Engineer: The target is a YbjN domain-containing protein from Mycobacterium gordonae. Its site combines a helical stretch near the C-terminus with a strand and nearby loops.

Target sequence: MTREDAVRLAQAALRAHGLPNSPGLNAQNYGGFDGWDGPVVFEYDPVRQMLTVLALCYRFRKPPRPGVIAGFQEEERRGTDTGGGAVEFRSDSGGLFLTRSYRHKTDPRRFVEETDELMRAARYWADEVLPNVADRVFGHDH

Starting minibinder, 80 residues: MKEERFNKIEKLLDEAEKSSDLKEVISLLRRAAIKLQRFFPDFDDAHEDAPEGLASISTLDEAKEKLSELKEILDKARRQ

The predicted pose of the binder on its target:
């Protein structure tokens, strides 16, 4: 999709969340908001012509131990609902996300519904999955 | 809602305060700390990440000290 298409989708999601005057994406091709289910980021890659929605589960200040990330990824492989997204760790920001990517023309109403679904899933993963993984990795050594 | 976020974290800390089971207290504190950072990142000045930072707690006294620290962070966030 074009940058203009991605801006329209990001604006649609922002309008649905009470931000009707947003430009959708900034000059660096990022957008987002902090919703009831937590933060979400919109990222447009002009080279790949792809919009990615990133719903934040947790932001690490230091590189996490591999056991935590691996446990999170294992839970995805077990089929725990990701809201139609995928588990992704971004080492440059320390962000552990559920992500969904859009390459083709997408209905704005469907995009907003899928963004909301991803954000609700990220809240569940932050509230339940991450602490349970951490309890398993670290809790029995106490 | 911002108030709902405070209430959820406060409930976890209250449950941790009432417990004498170290594993239960650590698990509740981990859940509370993750929510604090996710919802109120500007007020979380902890030097360690919540999933890993509680791993060094080995006594109930240490856990209750961490509980008090998290309560202070929540109170600071609530006053803003």

Analyst: Every structure and binding effect here is a computer prediction, not a measurement. The binder's second helix lies against the target's helical stretch from Ala126 to Asp135. Its first helix reaches target Trp36, while a loop and its third helix meet the target around Tyr58 and Arg61.

Engineer: Tell me what mutating the binder's lysine 8 to tyrosine and alanine 55 to serine does to affinity.

Analyst: It lowers predicted affinity. Tyr8 removes a first-helix positive charge near target Arg123 but only grazes target Asp127. Loop residue 55 stays at the fringe, and the contacts don't clearly explain the loss. The starting design remains the parent, meaning the best so far, which only a better mutant replaces.

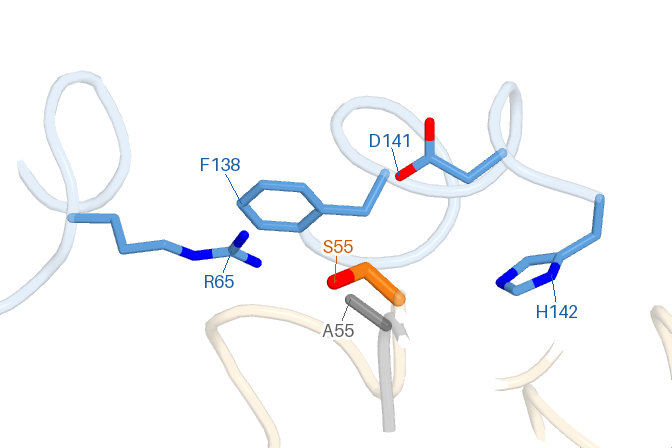
Alanine 55 to serine near target Arg65, Phe138 and His142, with the old side chain gray, the new one orange and target residues blue. In every panel, a dashed line is a polar contact in that particular model; the text goes by what most predictions agree on, which may be fewer bonds.

Engineer: Would serine 27 to methionine and arginine 38 to glycine strengthen the grip?

Analyst: No, the predicted grip weakens greatly, and no reliable pose emerges. In the parent's second helix, Ser27 hydrogen-bonds to target Asp135, and Arg38 to the target backbone at Asp37, Leu56 and Cys57. Glycine has no side chain to reach there, though either mutation could be responsible.

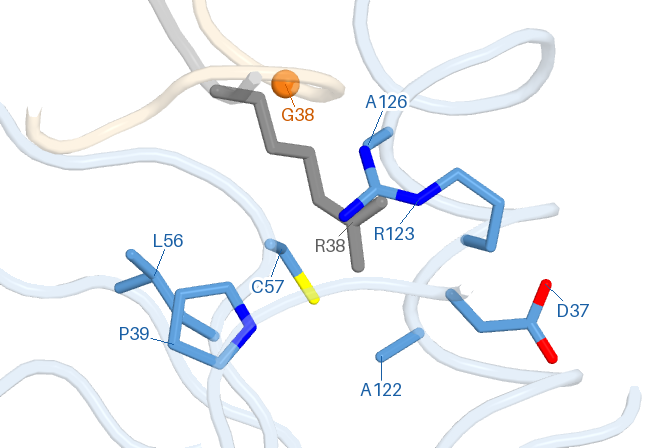
Arginine 38 to glycine near target Asp37, Leu56 and Cys57.

Engineer: Suppose we change arginine 5 to tyrosine, lysine 23 to glutamate and aspartate 44 to methionine. Is it a poorer binder?

Analyst: No, it is predicted to be a better one, and becomes the parent. Position 5 trades a salt bridge with target Asp34 for packing against target Trp36 and Arg123, plausible partners for an aromatic ring. Met44 loses a salt bridge to target Arg61 but keeps its backbone bond there, and Glu23 hardly reaches the target.

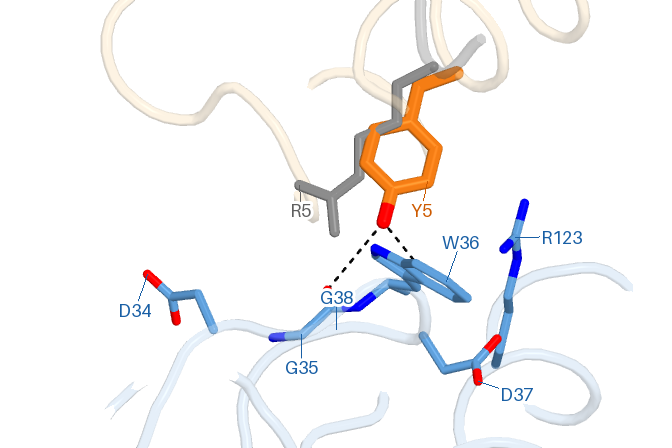
Arginine 5 to tyrosine near target Asp34, Trp36 and Arg123.

Engineer: Would glutamate 4 to tyrosine, arginine 38 to serine and alanine 50 to methionine be a step backward?

Analyst: Yes, modelled binding worsens sharply and the placement becomes uncertain. Serine is probably too short to reproduce Arg38's bonds to the target backbone. Methionine might also crowd target Tyr58, which Ala50's backbone bonds to, while Glu4 has no stable contact to lose.

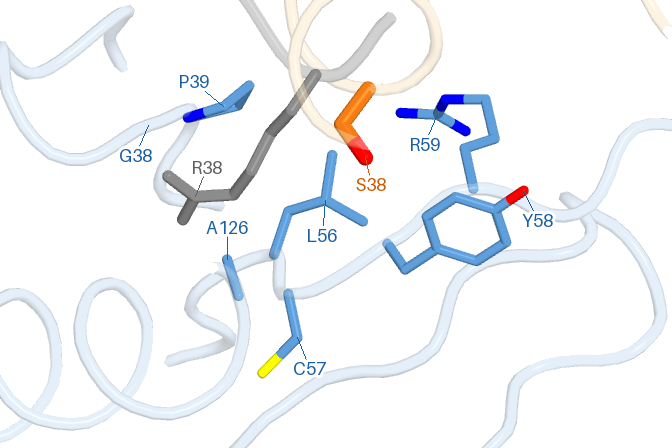
Arginine 38 to serine near target Leu56, Cys57 and Ala126.

Engineer: What do arginine 30 to asparagine, alanine 50 to valine and glutamate 52 to threonine do to affinity?

Analyst: They lower computed affinity considerably. Asn30 gives up the salt bridge to target Asp135, and Thr52, in the third helix, loses packing against target Arg65 and Phe138. Val50 keeps the backbone bond to target Tyr58, so the shortened side chains are the likelier cause.

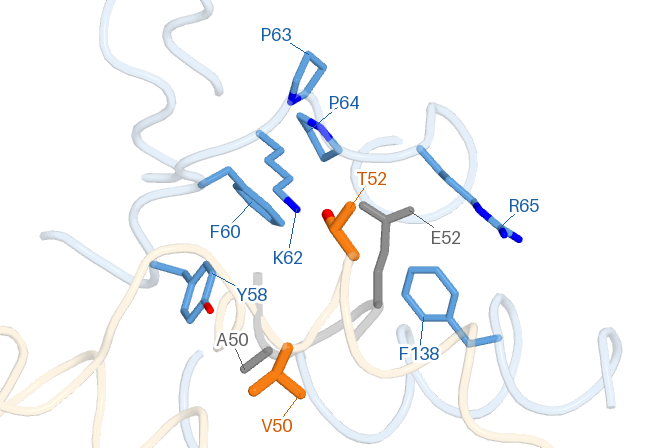
Glutamate 52 to threonine and alanine 50 to valine near target Tyr58, Arg65 and Phe138.

Engineer: Would arginine 30 to tryptophan, alanine 46 to glutamine and glutamate 52 to tryptophan tighten the hold?

Analyst: No, the expected hold is far weaker, with no dependable bound structure. Tryptophan cannot replace Arg30's charge pairing with target Asp135, and bulky rings may fit poorly at either position. Loop residue Ala46 only brushes target Arg61 in the parent.

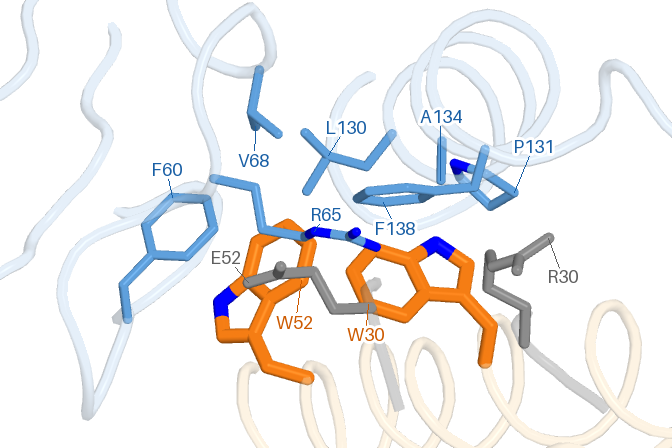
Glutamate 52 and arginine 30, each to tryptophan, near target Arg65, Ala134 and Phe138.

Engineer: Suppose lysine 8 to arginine and isoleucine 34 to threonine are present. Does binding suffer?

Analyst: Yes, severely in the prediction, which finds no convincing pose. In the parent's second helix, Ile34 rests on a hydrophobic patch of target Tyr58, Leu130 and Pro131. Smaller, polar threonine probably covers it badly, whereas position 8 keeps its charge.

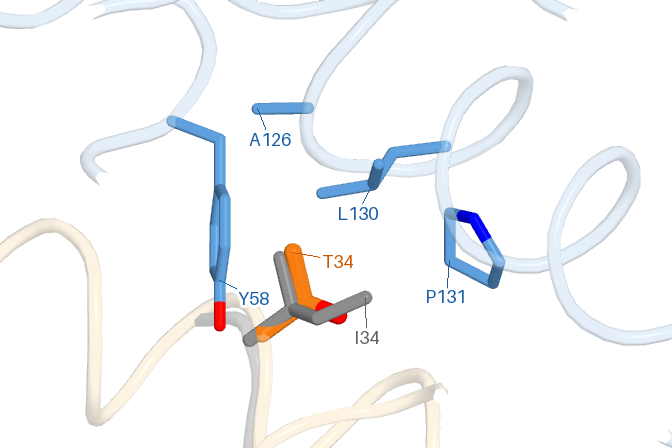
Isoleucine 34 to threonine near target Tyr58, Leu130 and Pro131.

Engineer: Would methionine 1 to serine and phenylalanine 39 to lysine set the binder back?

Analyst: No, that is a predicted step forward, and both carry on. Phe39, in the second helix, lies against target Asp37 and Gly38. Lysine seems better suited to this acidic loop, forming a salt bridge with the target's Asp34, bonding to its Gly35 backbone and touching its Trp36. Ser1 largely releases that tryptophan, and binder Lys2 now leans on it.

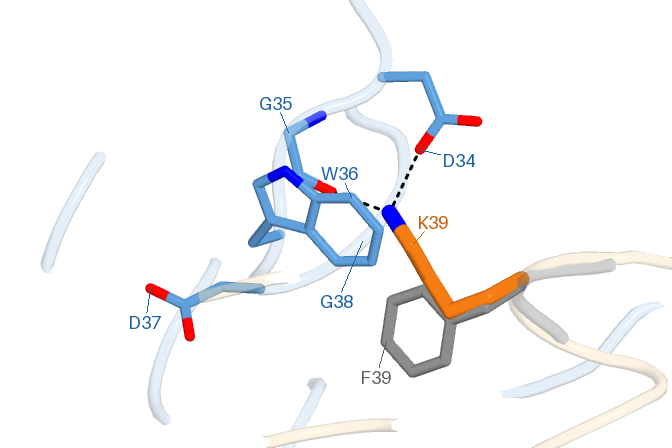
Phenylalanine 39 to lysine near target Asp34, Gly35 and Trp36.

Engineer: Tell me how lysine 35 to histidine, glutamine 37 to lysine and aspartate 45 to tyrosine affect affinity.

Analyst: Predicted affinity falls steeply, leaving no trustworthy pose. Mostly neutral histidine would give up Lys35's salt bridge to target Asp127, and Lys37 would bring positive charge near target Arg61. Tyr45 might also disturb the loop's backbone bond to that arginine.

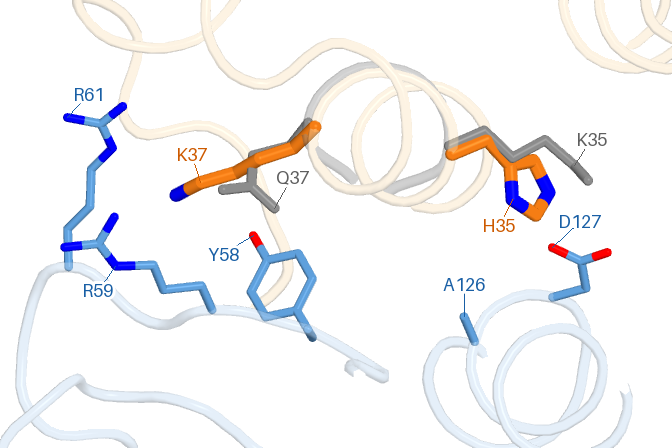
Glutamine 37 to lysine and lysine 35 to histidine near target Tyr58, Arg61 and Asp127.

Engineer: Would lysine 2 to serine, tyrosine 5 to serine and glutamate 52 to aspartate strengthen binding?

Analyst: No, modelled binding weakens. Both serines only skim target Trp36, and binder Lys39 loses its salt bridge to target Asp34. Asp52 exchanges a salt bridge with target Arg65 for hydrogen bonds and packing around it, which apparently doesn't make up the difference.

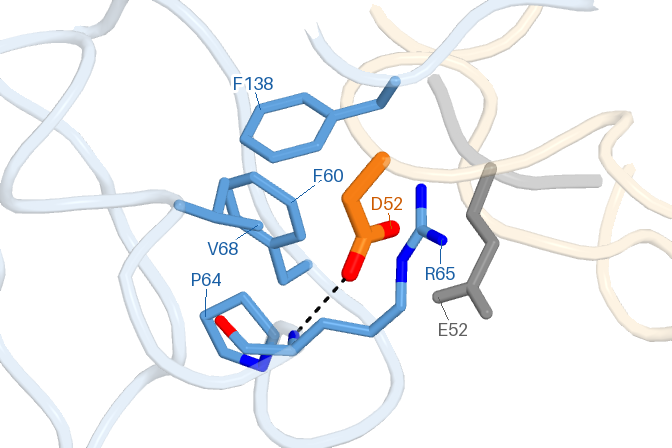
Glutamate 52 to aspartate near target Phe60, Arg65 and Phe138.

Engineer: Suppose we mutate glutamine 37 to arginine, histidine 47 to aspartate and lysine 66 to arginine. A poorer binder?

Analyst: Yes, it is computed to be poorer. Arg37 still lies on target Tyr58 but sits close to target Arg61, where like charges probably repel. The binder loop also loses backbone bonds from positions 45 and 47 to that arginine. Position 66, in the fourth helix, makes no lasting contact.

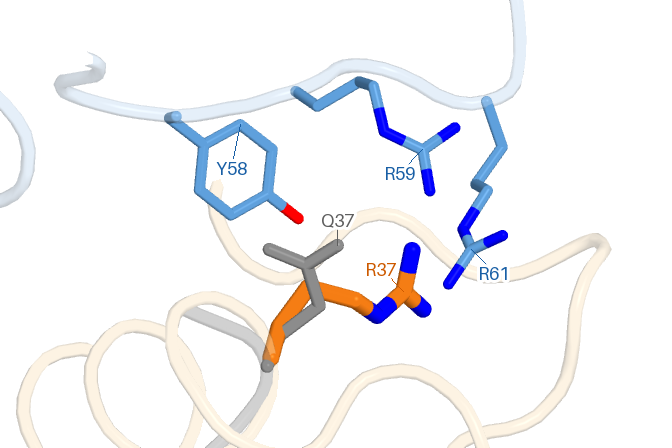
Glutamine 37 to arginine near target Tyr58, Arg59 and Arg61.

Engineer: Would lysine 2 to arginine, arginine 38 to glutamate and methionine 44 to arginine be a step backward?

Analyst: Yes, predicted binding worsens. Glu38 finds a salt bridge with target Arg123, but cannot donate arginine's hydrogen bonds to the target backbone, and it sits near acidic target Asp127. Arg44 gains a bond to target Arg59's backbone while approaching the positive Arg61. Arg2 stays on target Trp36.

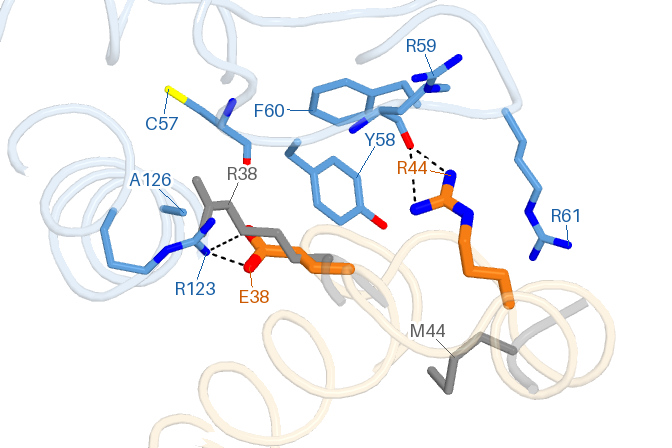
Arginine 38 to glutamate and methionine 44 to arginine near target Arg59, Arg61 and Arg123.

Engineer: What happens to affinity with lysine 2 to arginine, arginine 30 to glutamate and lysine 35 to arginine?

Analyst: It is expected to drop heavily, and the complex is too uncertain to read. Two mutations preserve charge, but Glu30 would face target Asp135 with another acid. That reversal is the likeliest cause, though it isn't isolated.

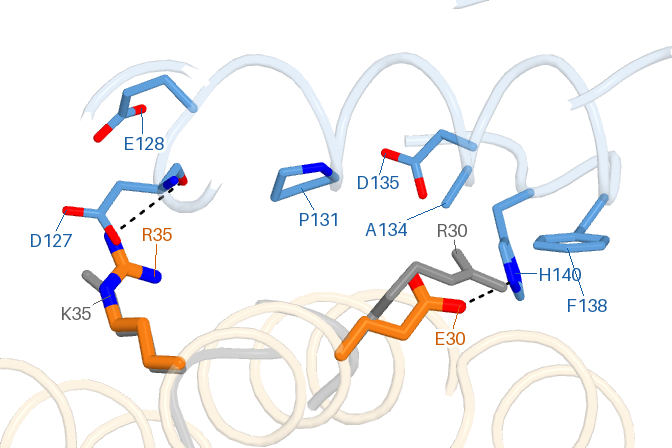
Arginine 30 to glutamate and lysine 35 to arginine near target Asp127 and Asp135.

Engineer: Would lysine 2 to glutamate and lysine 35 to glutamate improve the grip?

Analyst: No, the modelled grip is much weaker, without a settled pose. The parent's Lys2 rests on target Trp36, in an acidic loop, and its Lys35 pairs with target Asp127. Glutamate plausibly meets repulsion in both places.

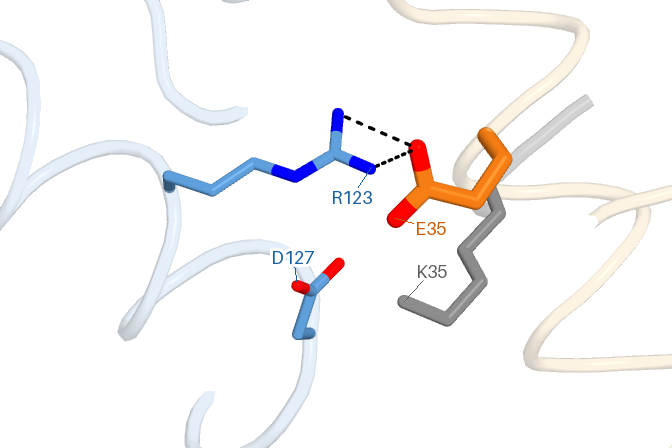
Lysine 35 to glutamate near target Arg123 and Asp127.

Engineer: Suppose the mutant has lysine 35 to methionine and phenylalanine 43 to leucine. Does it bind less well?

Analyst: No, it is predicted to bind better, and takes over as parent. Met35 surrenders the salt bridge to target Asp127, but binder Lys8 now pairs with both that residue and target Glu128, which may compensate. Loop position 43 has no stable target contact either way, though an indirect contribution is possible.

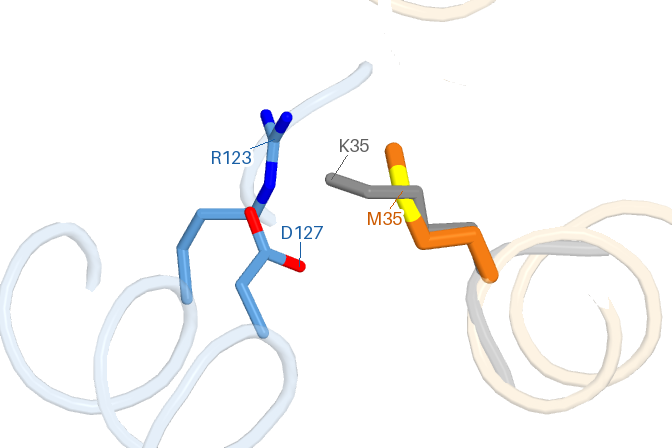
Lysine 35 to methionine near target Arg123 and Asp127.

Engineer: Would arginine 30 to leucine, aspartate 49 to lysine and alanine 50 to serine lose ground?

Analyst: Yes, predicted binding is far worse, with no clear docking. The parent's Asp49 nestles against target Tyr58 and Phe60 and bonds to the backbone of target Arg61 and Lys62. Lysine probably suits that basic loop poorly, and Leu30 cannot form a salt bridge with target Asp135.

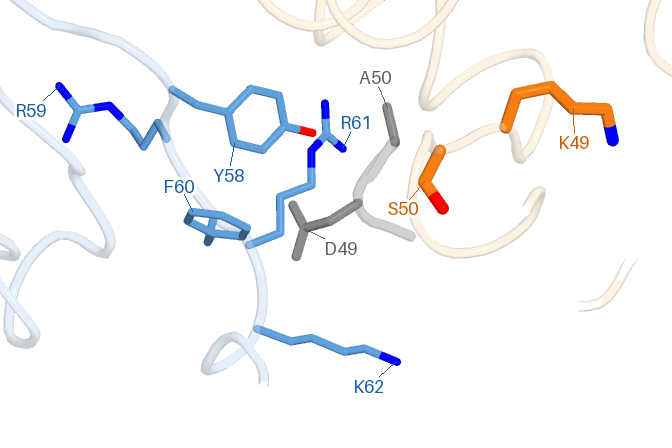
Aspartate 49 to lysine and alanine 50 to serine, laid onto the parent's pose, near target Tyr58, Arg61 and Lys62.

Engineer: Tell me what lysine 2 to histidine and methionine 35 to asparagine do to affinity.

Analyst: They lower computed affinity greatly, although His2 gains a hydrogen bond to target Trp36 and Asn35 gains one to target Asp127. Binder Arg38 and Lys39 lose bonds to target Gly38's backbone, and binder Tyr5 leaves target Arg123. These shifts don't fully explain so large a drop.

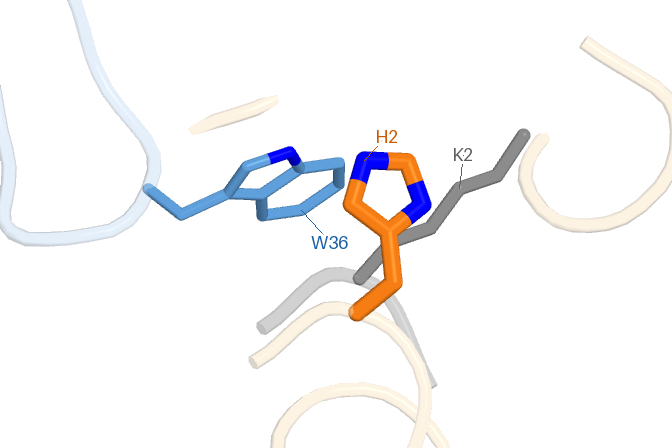
Lysine 2 to histidine beside target Trp36.

Engineer: Would glutamate 23 to asparagine, glutamine 37 to aspartate and glutamate 48 to threonine strengthen the hold?

Analyst: Yes, predicted binding strengthens, and all three are kept. Binder Asp37 retains the contacts with target Tyr58 and adds a salt bridge to target Arg61. An acid plausibly suits this spot, since the lysine and arginine mutants fare worse. Binder Thr48 adds a backbone bond and Asp49 a salt bridge to the same arginine, while Asn23 stays peripheral.

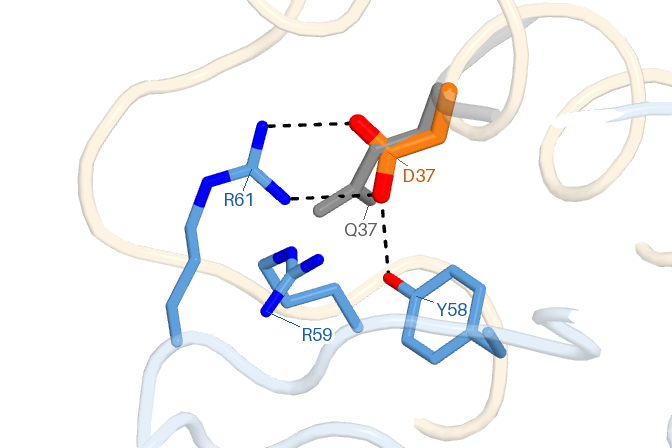
Glutamine 37 to aspartate near target Tyr58, Arg59 and Arg61.

Engineer: Suppose we make glutamate 4 to arginine, arginine 38 to lysine and aspartate 49 to isoleucine. Is the binder poorer?

Analyst: Yes, it is predicted to be much poorer. Lys38 keeps the charge and still touches target Ala126 but loses the bonds to the target backbone, suggesting that arginine's branched, hydrogen-donating tip matters. Ile49 lets go of the target's basic loop, and Arg4 loses a salt bridge to target Arg123, so the blame may be shared.

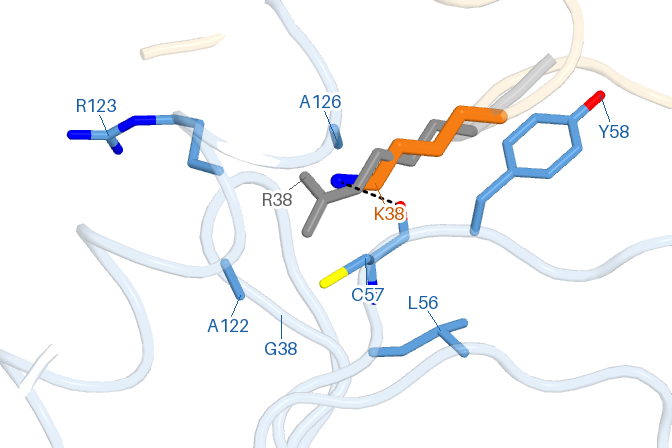
Arginine 38 to lysine near target Gly38, Leu56, Cys57 and Ala126.

Engineer: Which design is best overall?

Analyst: The current parent, predicted to bind far better than the start, with a confidently modelled interface. It carries Ser1, Tyr5, Asn23, Met35, Asp37, Lys39, Leu43, Met44 and Thr48.

Its sequence: SKEEYFNKIEKLLDEAEKSSDLNEVISLLRRAAIMLDRKFPDLMDAHTDAPEGLASISTLDEAKEKLSELKEILDKARRQ

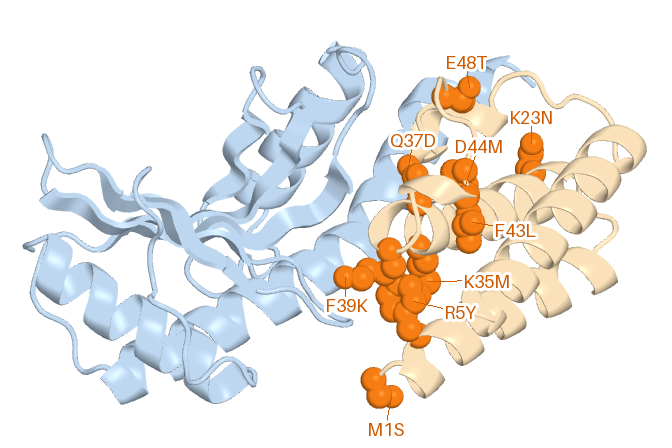
The final complex, with the target pale blue, the binder pale orange and side chains that differ from the start as orange spheres.

Engineer: What does this target want from a binder?

Analyst: The mutations come in groups, so individual roles are inferred. The predictions favor a second helix with Arg38 bonding to the target backbone, Arg30 pairing with target Asp135, and hydrophobic Ile34 covering target Leu130 and Pro131. Binder Arg31 also pairs with target Glu128, but no mutant tests it.

Around that core, they favor acids at binder positions 37 and 49 facing target Arg61, Lys39 facing the acidic loop, and a large side chain such as Tyr5 against target Trp36. Position 35 accommodates lysine or methionine. The changes to avoid are replacing Arg30 or Arg38, making position 34 polar, putting positive charge at 37 or 49 or an acid at 35, and trimming positions 2 and 5 together.